Nanobody variants against a DUF4325 domain-containing protein

The starting design is a nanobody (VHH) directed at a DUF4325 domain-containing protein from Paenibacillaceae. All structures and binding outcomes here are computed predictions, and experiments might show something different.

Target sequence: MGSYTIHVDHINKVINCKVAGSFSAEDGTASIEAYQRTISSFTVSEYDIDIDCTKLRVTKPSLLPMLEGFFLMYKADGFKRIIFRVSNNRIVKMQLNRIALKAELTNLEIIEEELK

Starting nanobody: EVQLVESGGGLVQPGGSLTLSCAASGFTVSTYNMAWYRQAPGKKRELVAGITRKGITIYMDSVKGRFTISRDNAKNSVYLQMNSLRAEDTAVYYCATSLRGNSFAFFFLGKADLWGQGTLVTVSS

Here is the predicted structure of the unmutated complex.
């Protein structure tokens, strides 16, 4: 089961997201709806989006298009910077790097964080 | 009164090219995110490509490298250049926008609130 949380810090102009677990297609749809409701009331061009993926499990191949959809969504909405925080999981890092390249993101940073 | 009108559909051979047009009236296309969708017989309507008000272009995998979305602000129009057409590209193509929001997420959810009537593209030998 996958989880998604989103919190807007208007003082620091950062949108903090946390994604964890194994996402179903239904989890992905619910996450896009929550994201849309969160950002529909303001302009994100001066905001960073910071996505904590350190507890995200490997995405099933059949769901990789959904993951690409998230990347394209962040690109299209025009954030100042896009930050992914990842664990040392080699397969998850590979999936995120491949999709970031495919989406042609120019303002993306992937940061590997050590787990406790 | 706001309206989107698609044109340029037709019958084309595999490998051929076609340009679709979407003319807008009652609003300025450059101030909204615009998208093309398609619906093949018996299938759900799917996003094909989008262009944001800032000019960022987005393409779904099935068309990337073959289709190009563009905007002409002087003509208040959006275009879809379709190259290297395949039989699976056969569909009714729709131009769409959301006049109520500034997030492209609406288009991934299929929740555009203004749609054209569509233009048929048939790819057949």
């Amino acid at each position: 089961m996958g989880s998604y949380t989103i919190h807007v810090d208007h003082i620091n102009k950062v949108i903090n997201c946390k994604v964890a677990g194994s996402f179903s297609a239904e989890d992905g749809t619910a996450s896009i709806e929550a994201y849309q409701r969160t950002i529909s009331s303001f302009t994100v061009s001066e905001y960073d989006i910071d996505i904590d993926c350190t507890k995200l499990r490997v995405t099933k191949p059949s769901l990789l298009p959904m993951l690409e959809g998230f990347f394209l969504m962040y690109k299209a909405d025009g954030f100042k910077r896009i930050i992914f925080r990842v664990s040392n999981n080699r397969i998850v890092k590979m999936q995120l790097n491949r999709i970031a390249l495919k989406a042609e993101l120019t303002n993306l940073e992937i940061i590997e964080e050590e787990l406790k | 009164e706001v309206q989107l009108v698609e044109s340029g559909g037709g019958l084309v051979q595999p490998g051929g090219s076609l340009t679709l047009s979407c003319a807008a009236s009652g609003f300025t296309v450059s101030t909204y995110n615009m998208a093309w969708y398609r619906q093949a017989p018996g299938k759900k309507r799917e996003l094909v490509a989008g262009i944001t008000r800032k000019g960022i272009t987005i393409y779904m995998d099935s068309v990337k490298g073959r289709f190009t979305i563009s905007r002409d602000n002087a003509k208040n129009s959006v275009y879809l250049q379709m190259n290297s057409l395949r039989a699976e590209d056969t569909a009714v193509y729709y131009c769409a926008t959301s006049l109520r929001g500034n997030s492209f997420a609406f288009f991934f959810l299929g929740k555009a609130d203004l749609w054209g009537q569509g233009t048929l593209v048939t790819v057949s030998s």

Numbering is sequential along each chain and follows no antibody scheme. The nanobody sits mainly on two helical stretches of the target. In CDR3, Ser103 and the backbone of Phe104 hydrogen-bond to target Asp77, while Ala105, Phe106, Phe108 and Leu109 lie against the helices and Lys111 pairs with target Glu33. CDR2 covers target Leu72, Lys75 and Ala76. Framework residues Asp61 and Lys64 engage target Lys102, though Asp61 also lies near the like-charged target Glu68.

The first variant is K54R+F108M. Lys54 in CDR2 grazes target Ser45, and Phe108 rests on target Gly69, Leu72 and Met73. The variant scores above the start and becomes the working design. Arg54 brushes target Thr43, Ser45, Asp77 and Gly78, while Met108 contacts target Leu72. Flexible methionine may fit the helix more easily than a rigid ring, but either edit could be responsible.

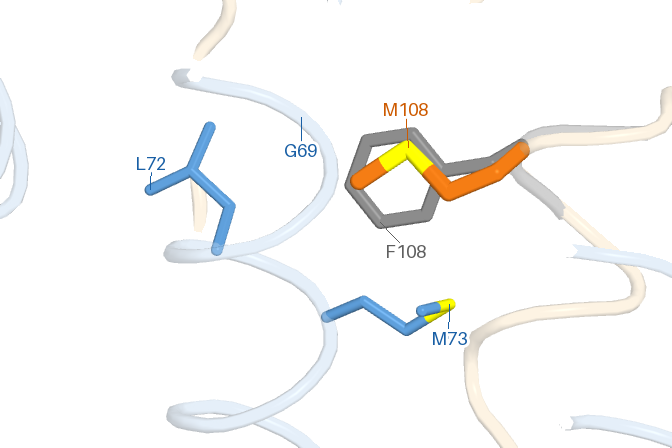
F108M beside target Gly69, Leu72 and Met73, with the old side chain gray, the new one orange and target residues blue. Each close-up shows one of several predicted models, with close polar atoms joined by dashes; some don't hold up in repeat predictions, and the text doesn't count them.

In R53Y+G101S+S103T, only Ser103 has steady contacts beforehand, with target Ile39 and Asp77. The modelled interface improves, and the edits are kept. Thr103 preserves both contacts, Tyr53 skims target Thr43, Ser101 has no steady partner, and Arg54 gains a hydrogen bond to the backbone of target Gly78. Threonine retains the hydroxyl and adds a methyl that may steady the loop, though its share is not isolated.

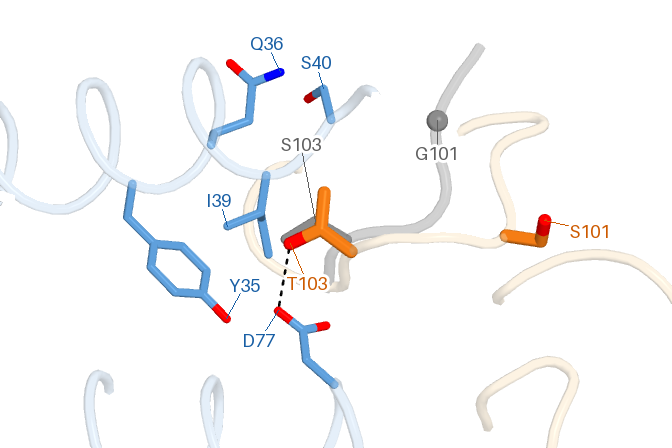
S103T and G101S with target Tyr35, Gln36, Ile39, Ser40 and Asp77.

Next is N33D+T103L+F106P. Asn33 in CDR1 has no steady contact, Thr103 meets target Ile39 and Asp77, and Phe106 leans on target Gln36. This is a far poorer predicted binder than the working design, and it cannot be placed reliably on the target. Leucine lacks the hydroxyl that bonds to target Asp77, and proline may distort CDR3.

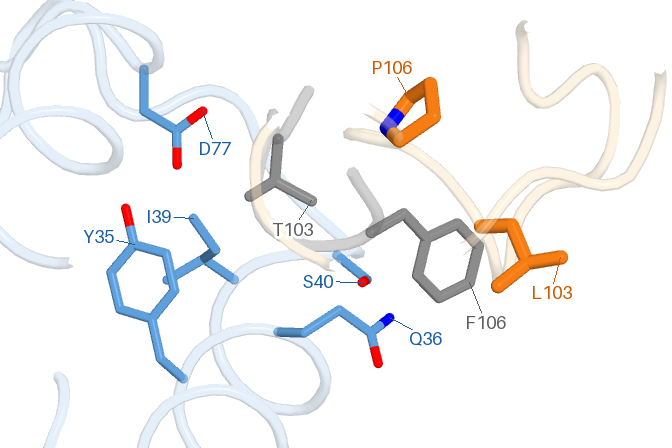
T103L and F106P overlaid on the earlier pose, with target Tyr35, Gln36, Ile39, Ser40 and Asp77.

I58F+T103N+A105W changes Thr103 along with Ile58, which covers target Leu72, Lys75 and Ala76, and Ala105, which sits against target Tyr35, Gln36 and Met73. It scores far below the working design. No dependable pose emerges. The new rings may crowd close-fitting sites, and asparagine may not reproduce threonine's hydrogen-bond geometry.

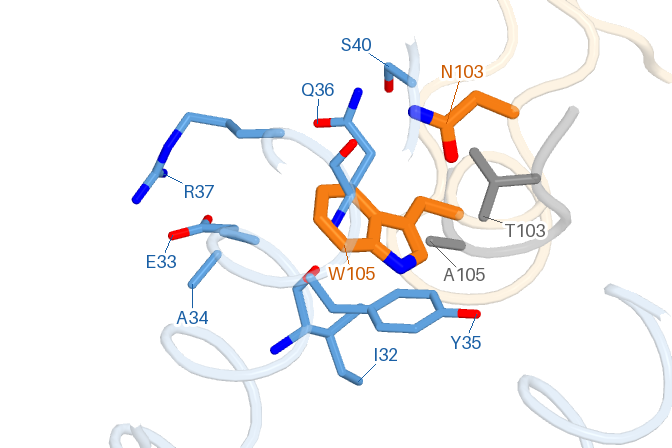
A105W and T103N overlaid on the earlier pose, with target Ile32 through Arg37 and Ser40.

T103Y+M108F replaces the threonine bonded to target Asp77 and the methionine that currently touches target Ile32, Gly69 and Met73. The modelled interface deteriorates sharply, leaving no trustworthy placement. Tyrosine has a hydroxyl but probably holds it too far out. Phe108 is accommodated in the starting design, so it seems unlikely to explain the whole loss.

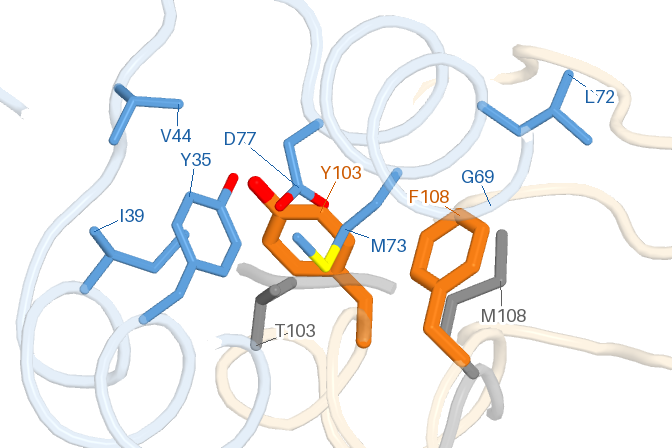
T103Y and M108F overlaid on the earlier pose, with target Tyr35, Ile39, Gly69, Leu72, Met73 and Asp77.

T103R+F104P+A105S alters Thr103 and Phe104, both bonded to target Asp77, and Ala105, beside target Tyr35 and Gln36. The edits are expected to reduce affinity greatly, and the pose is uncertain. Arginine has no hydroxyl and proline no backbone NH, so both bonds to the aspartate are plausibly lost.

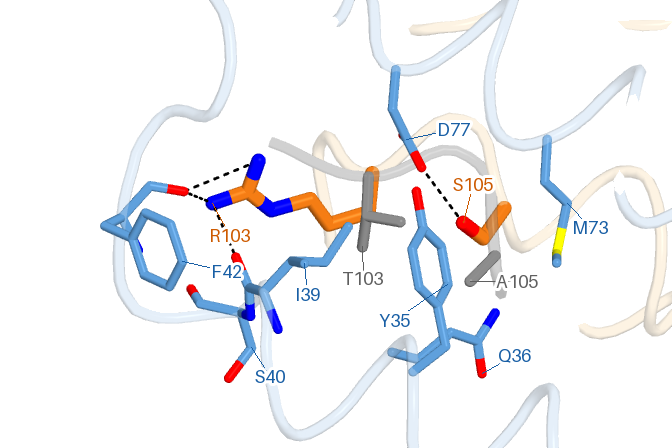
T103R and A105S with target Tyr35, Gln36, Ile39, Met73 and Asp77.

In T31S+T52S+F106L, Thr31 has no steady partner, Thr52 touches target Ala76, and Phe106 touches target Gln36. The variant is superior by the score and becomes the working design. Ser31 remains free, Ser52 only grazes target Ala76, and Leu106 keeps target Gln36. Leu109 gains target Thr29, while Ala105 loses target Met73. A ring appears unnecessary at binder position 106, but these mixed changes do not clearly explain the gain.

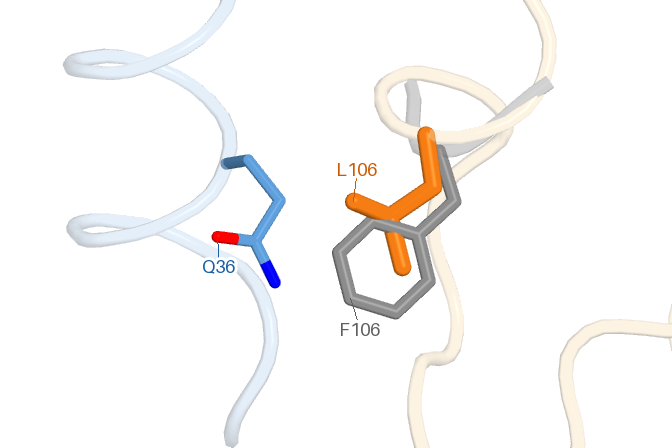
F106L beside target Gln36.

R54Q+I56D+Y59N lies within CDR2. Arg54 bonds to target Gly78, Ile56 rests on target Lys75 and Ala76, and Tyr59 brushes target Leu72. By the score it is far inferior, with no reliable pose. Although aspartate could in principle pair with lysine, the isoleucine probably supplies nonpolar packing that a short charged group cannot. The arginine's bond may also be lost.

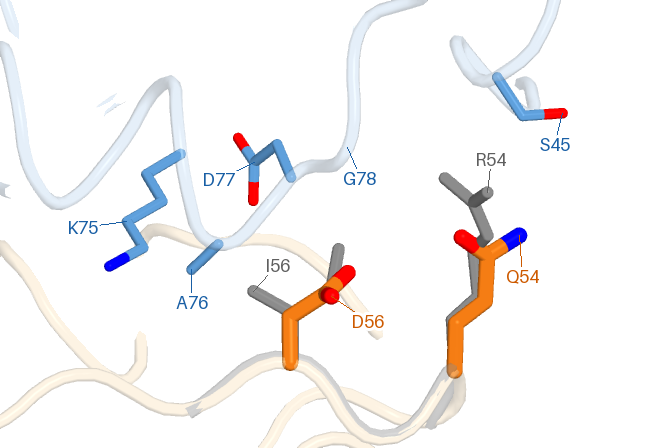
I56D and R54Q overlaid on the earlier pose, with target Ser45 and Lys75 through Gly78.

S98D+N102L+F107L edits CDR3, where Ser98 and Phe107 lack steady contacts and Asn102 lightly touches target Ser40, Phe42, Thr43 and Asp77. The result is a better predicted binder and is carried forward. Asp98 and Leu107 still have no steady partner, and Leu102 skims target Thr43 and Asp77. Elsewhere, Ser101 meets target Ser40, Met108 regains target Gly69, and Lys111 recovers its salt bridge to target Glu33. The benefit may therefore be indirect, through loop shape.

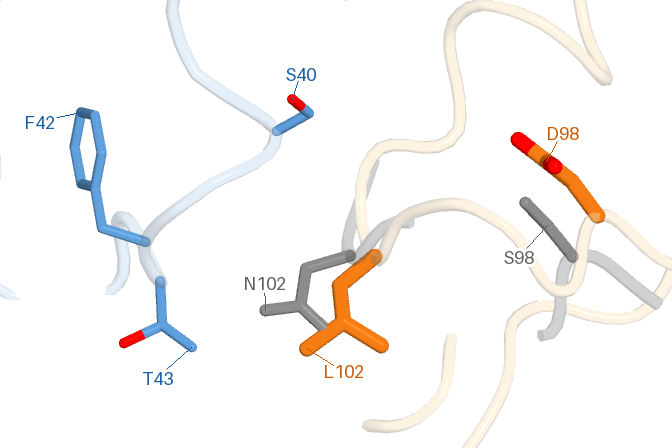
N102L and S98D with target Ser40, Phe42 and Thr43.

Before T103G+M108F, Thr103 contacts target Gln36, Ile39 and Asp77, and Met108 contacts target Gly69, Leu72 and Met73. The variant scores far below the working design. Gly103 hardly reaches the target and loses the hydrogen bond, while Phe108 lies on target Ile32 and Gly69, away from Leu72 and Met73. A lost anchor, a looser loop and displaced packing could all contribute.

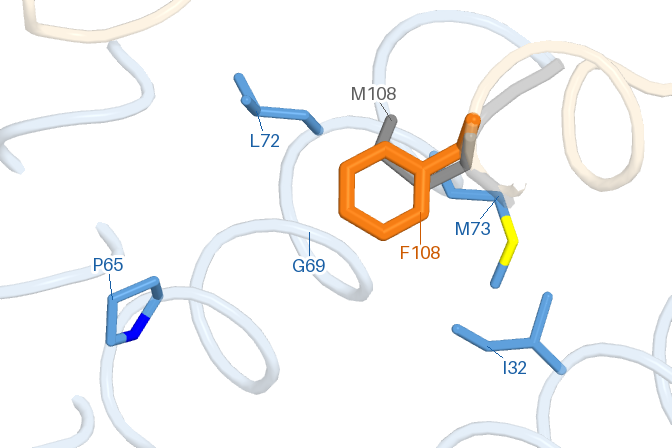
M108F with target Ile32, Pro65, Gly69, Leu72 and Met73.

A105L+L106N+L109K changes residues along one target helix: Ala105 on target Tyr35 and Gln36, Leu106 on target Gln36, and Leu109 on target Thr29, Ile32 and Glu33. A large reduction in affinity is expected. Leu105 contacts target Ile32, Gln36 and Met73, and Asn106 hydrogen-bonds to target Gln36, but Lys109 makes only glancing contact. The Lys111 salt bridge and some packing by Ser101 and Thr103 disappear. The new hydrogen bond apparently cannot offset these losses.

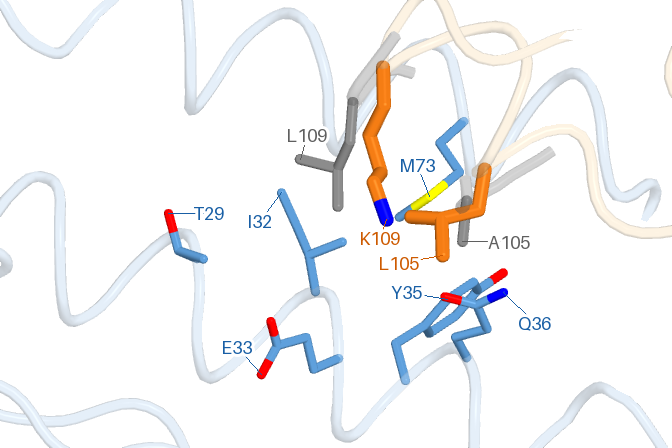
A105L and L109K with target Thr29, Ile32, Glu33, Tyr35, Gln36 and Met73.

I58V+M108A shortens Ile58, on target Leu72, Lys75 and Ala76, and Met108, on target Gly69, Leu72 and Met73. The modelled interface deteriorates. Val58 keeps the same partners, whereas Ala108 scarcely reaches the helix. Some packing appears elsewhere, but Asp61 loses its salt bridge and Leu109 leaves target Glu33. The missing methionine bulk is a likely cause, though it is not tested alone.

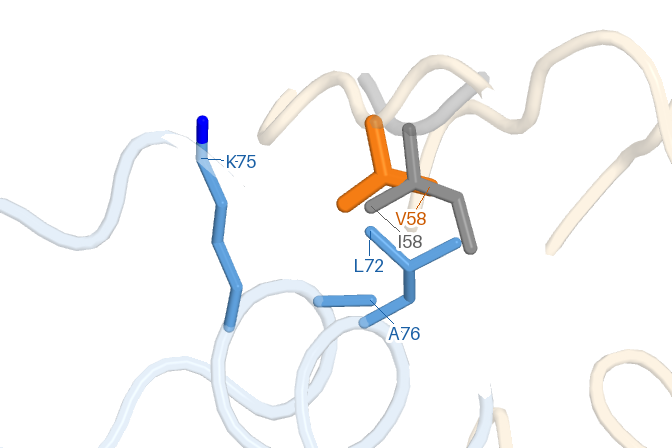
I58V beside target Leu72, Lys75 and Ala76.

In L102W+L106D+L109F, Leu102 starts out grazing target Thr43 and Asp77, Leu106 rests on target Gln36, and Leu109 spans target Thr29, Ile32 and Glu33. This is a much poorer predicted binder, and its placement is unresolved. The rings may be too bulky, and aspartate brings negative charge toward a helix that already carries target Glu33.

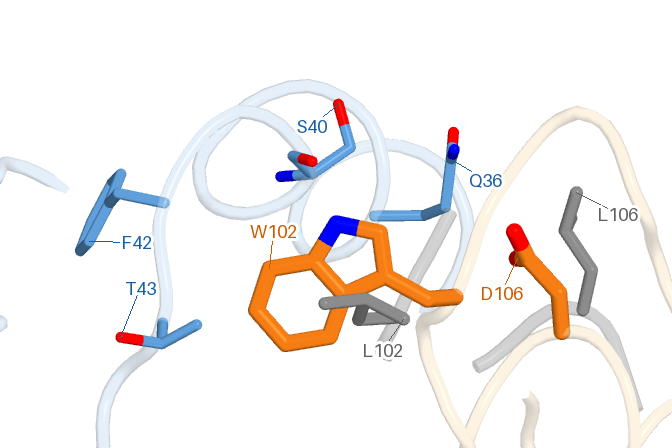
L102W and L106D overlaid on the earlier pose, with target Gln36, Ser40, Phe42 and Thr43.

S31N+R54K+T103S changes the free Ser31 together with Arg54 and Thr103, which bond to target Gly78 and Asp77 respectively. It is far inferior by the score and has no dependable pose. Weaker anchoring at both sites is possible, but Lys54 and Ser103 both occur in the starting design, so the size of the drop is unexplained.

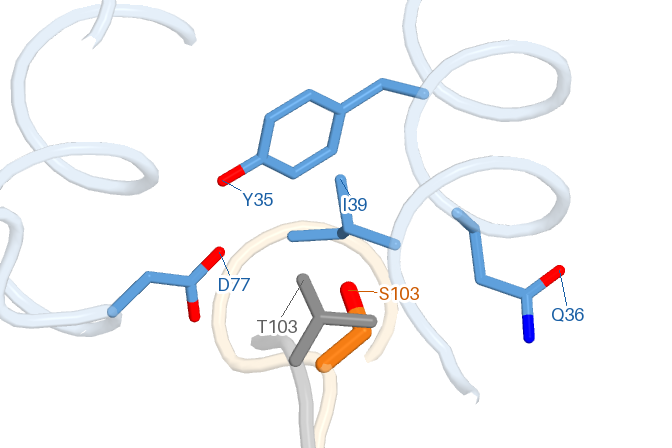
T103S overlaid on the earlier pose, with target Tyr35, Gln36, Ile39 and Asp77.

T103G+M108F+L109G repeats an earlier pair and also removes the leucine side chain lying on target Thr29, Ile32 and Glu33. It scores far below the working design. Unlike the pair alone, it cannot be placed with confidence, which suggests that Leu109 helps hold CDR3 in position, through packing or by limiting flexibility.

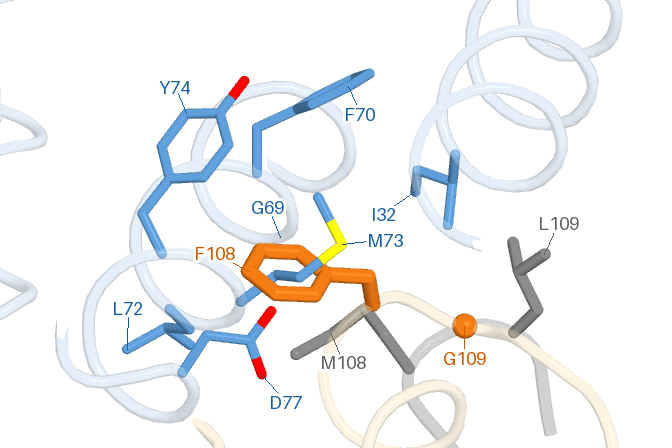
M108F and L109G overlaid on the earlier pose, with target Ile32, Gly69, Leu72, Met73 and Asp77.

R54S+Y59L+L109Q replaces Arg54, bonded to target Gly78, Tyr59, at the edge of target Leu72, and Leu109, on the patch around target Ile32. The modelled interface deteriorates greatly, and no reliable pose remains. Serine is probably too short for the arginine's bond, and polar glutamine may pack less well than leucine.

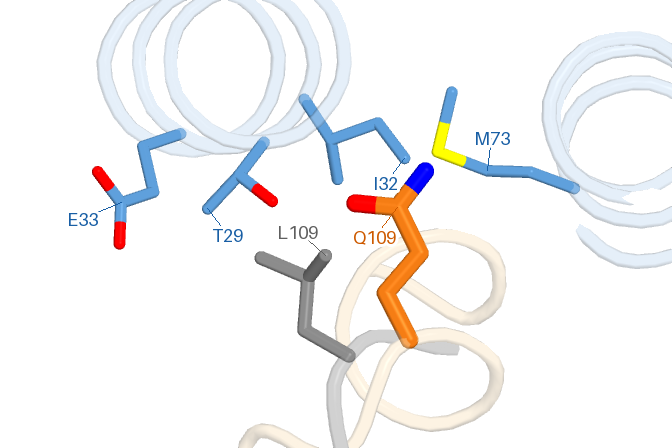
L109Q overlaid on the earlier pose, with target Thr29, Ile32, Glu33 and Met73.

Y53R+T103S+M108F restores starting residues. Tyr53 skims target Thr43, Thr103 meets target Gln36, Ile39 and Asp77, and Met108 covers target Gly69, Leu72 and Met73. The variant is a poorer predicted binder. Arg53 still skims target Thr43, Ser103 keeps the hydrogen bond but loses target Gln36, and Phe108 again lies on target Ile32 and Gly69. Leu102 gains contacts with target Ser40 through Phe42, while Ile56, Ser101 and Leu109 lose some packing. The retained hydroxyl may explain why the loss is milder than with T103G+M108F.

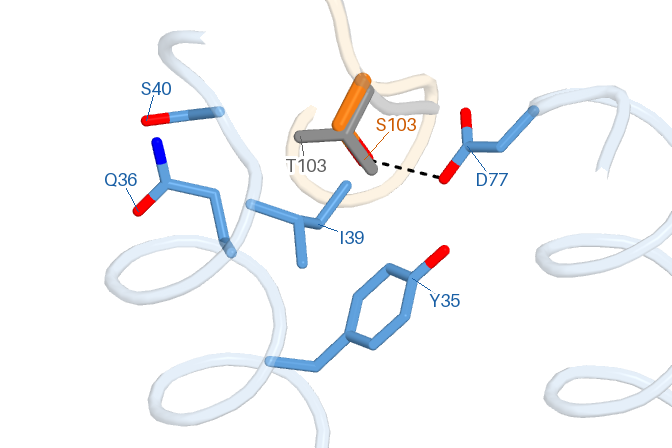
T103S with target Tyr35, Gln36, Ile39, Ser40 and Asp77.

A105W+M108S enlarges the alanine against target Tyr35 and Gln36 and shrinks the methionine on target Gly69, Leu72 and Met73. It is expected to reduce affinity substantially. The pose shifts, with Trp105 on target Ile32, Met66, Gly69 and Phe70, and Ser108 on target Leu72. Thr103 gains target Met73, but the Arg54 hydrogen bond and Asp61 salt bridge vanish. The indole seems to find room only by displacing the nanobody.

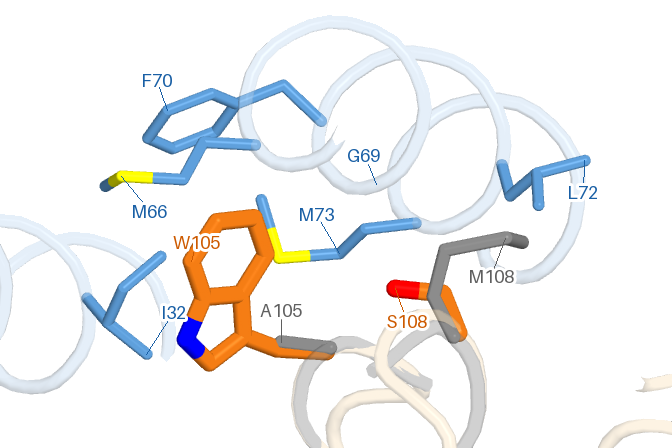
A105W and M108S, with the old binder overlaid on the new pose, beside target Ile32, Met66, Gly69, Phe70, Leu72 and Met73.

The best design overall is the working design reached with S98D+N102L+F107L. It carries T31S+T52S+R53Y+K54R+S98D+G101S+N102L+S103T+F106L+F107L+F108M and scores far above the start. Its interface is confidently predicted, and in the final model Ser52 also hydrogen-bonds to the backbone of target Ala76, while framework Met60 rests on target Leu72.

Final nanobody: EVQLVESGGGLVQPGGSLTLSCAASGFTVSSYNMAWYRQAPGKKRELVAGISYRGITIYMDSVKGRFTISRDNAKNSVYLQMNSLRAEDTAVYYCATDLRSLTFALLMLGKADLWGQGTLVTVSS

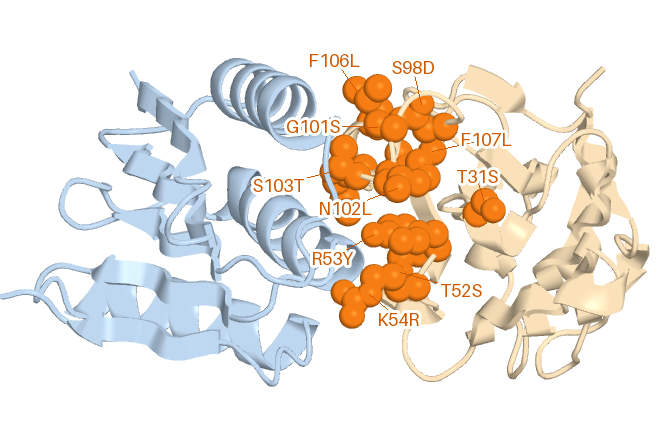
The whole final complex, with the target pale blue, the binder pale orange and side chains that differ from the start as orange spheres.

The predictions favor a binder that anchors on target Asp77 and lays moderately sized nonpolar side chains across the helices. Because edits always come in groups, the preference at each position is an inference. In CDR3, position 103 suits a small hydroxyl-bearing residue, preferably threonine, with the backbone NH of 104 available to the same aspartate. Alanine suits binder position 105, leucine 106 and 109, and flexible methionine 108. In CDR2, the favored residues are Arg54, reaching the backbone of target Gly78, and Ile56 and Ile58, covering the surface around target Lys75 and Ala76. Salt bridges from Asp61 to target Lys102 and from Lys111 to target Glu33 complete the interface, though neither binder residue is varied.

The predictions disfavor combinations that put glycine or a large side chain at binder position 103, bulk at 105, proline at 104 or 106, a ring or very short side chain at 108, or charged or polar groups in place of Ile56, Leu106 and Leu109.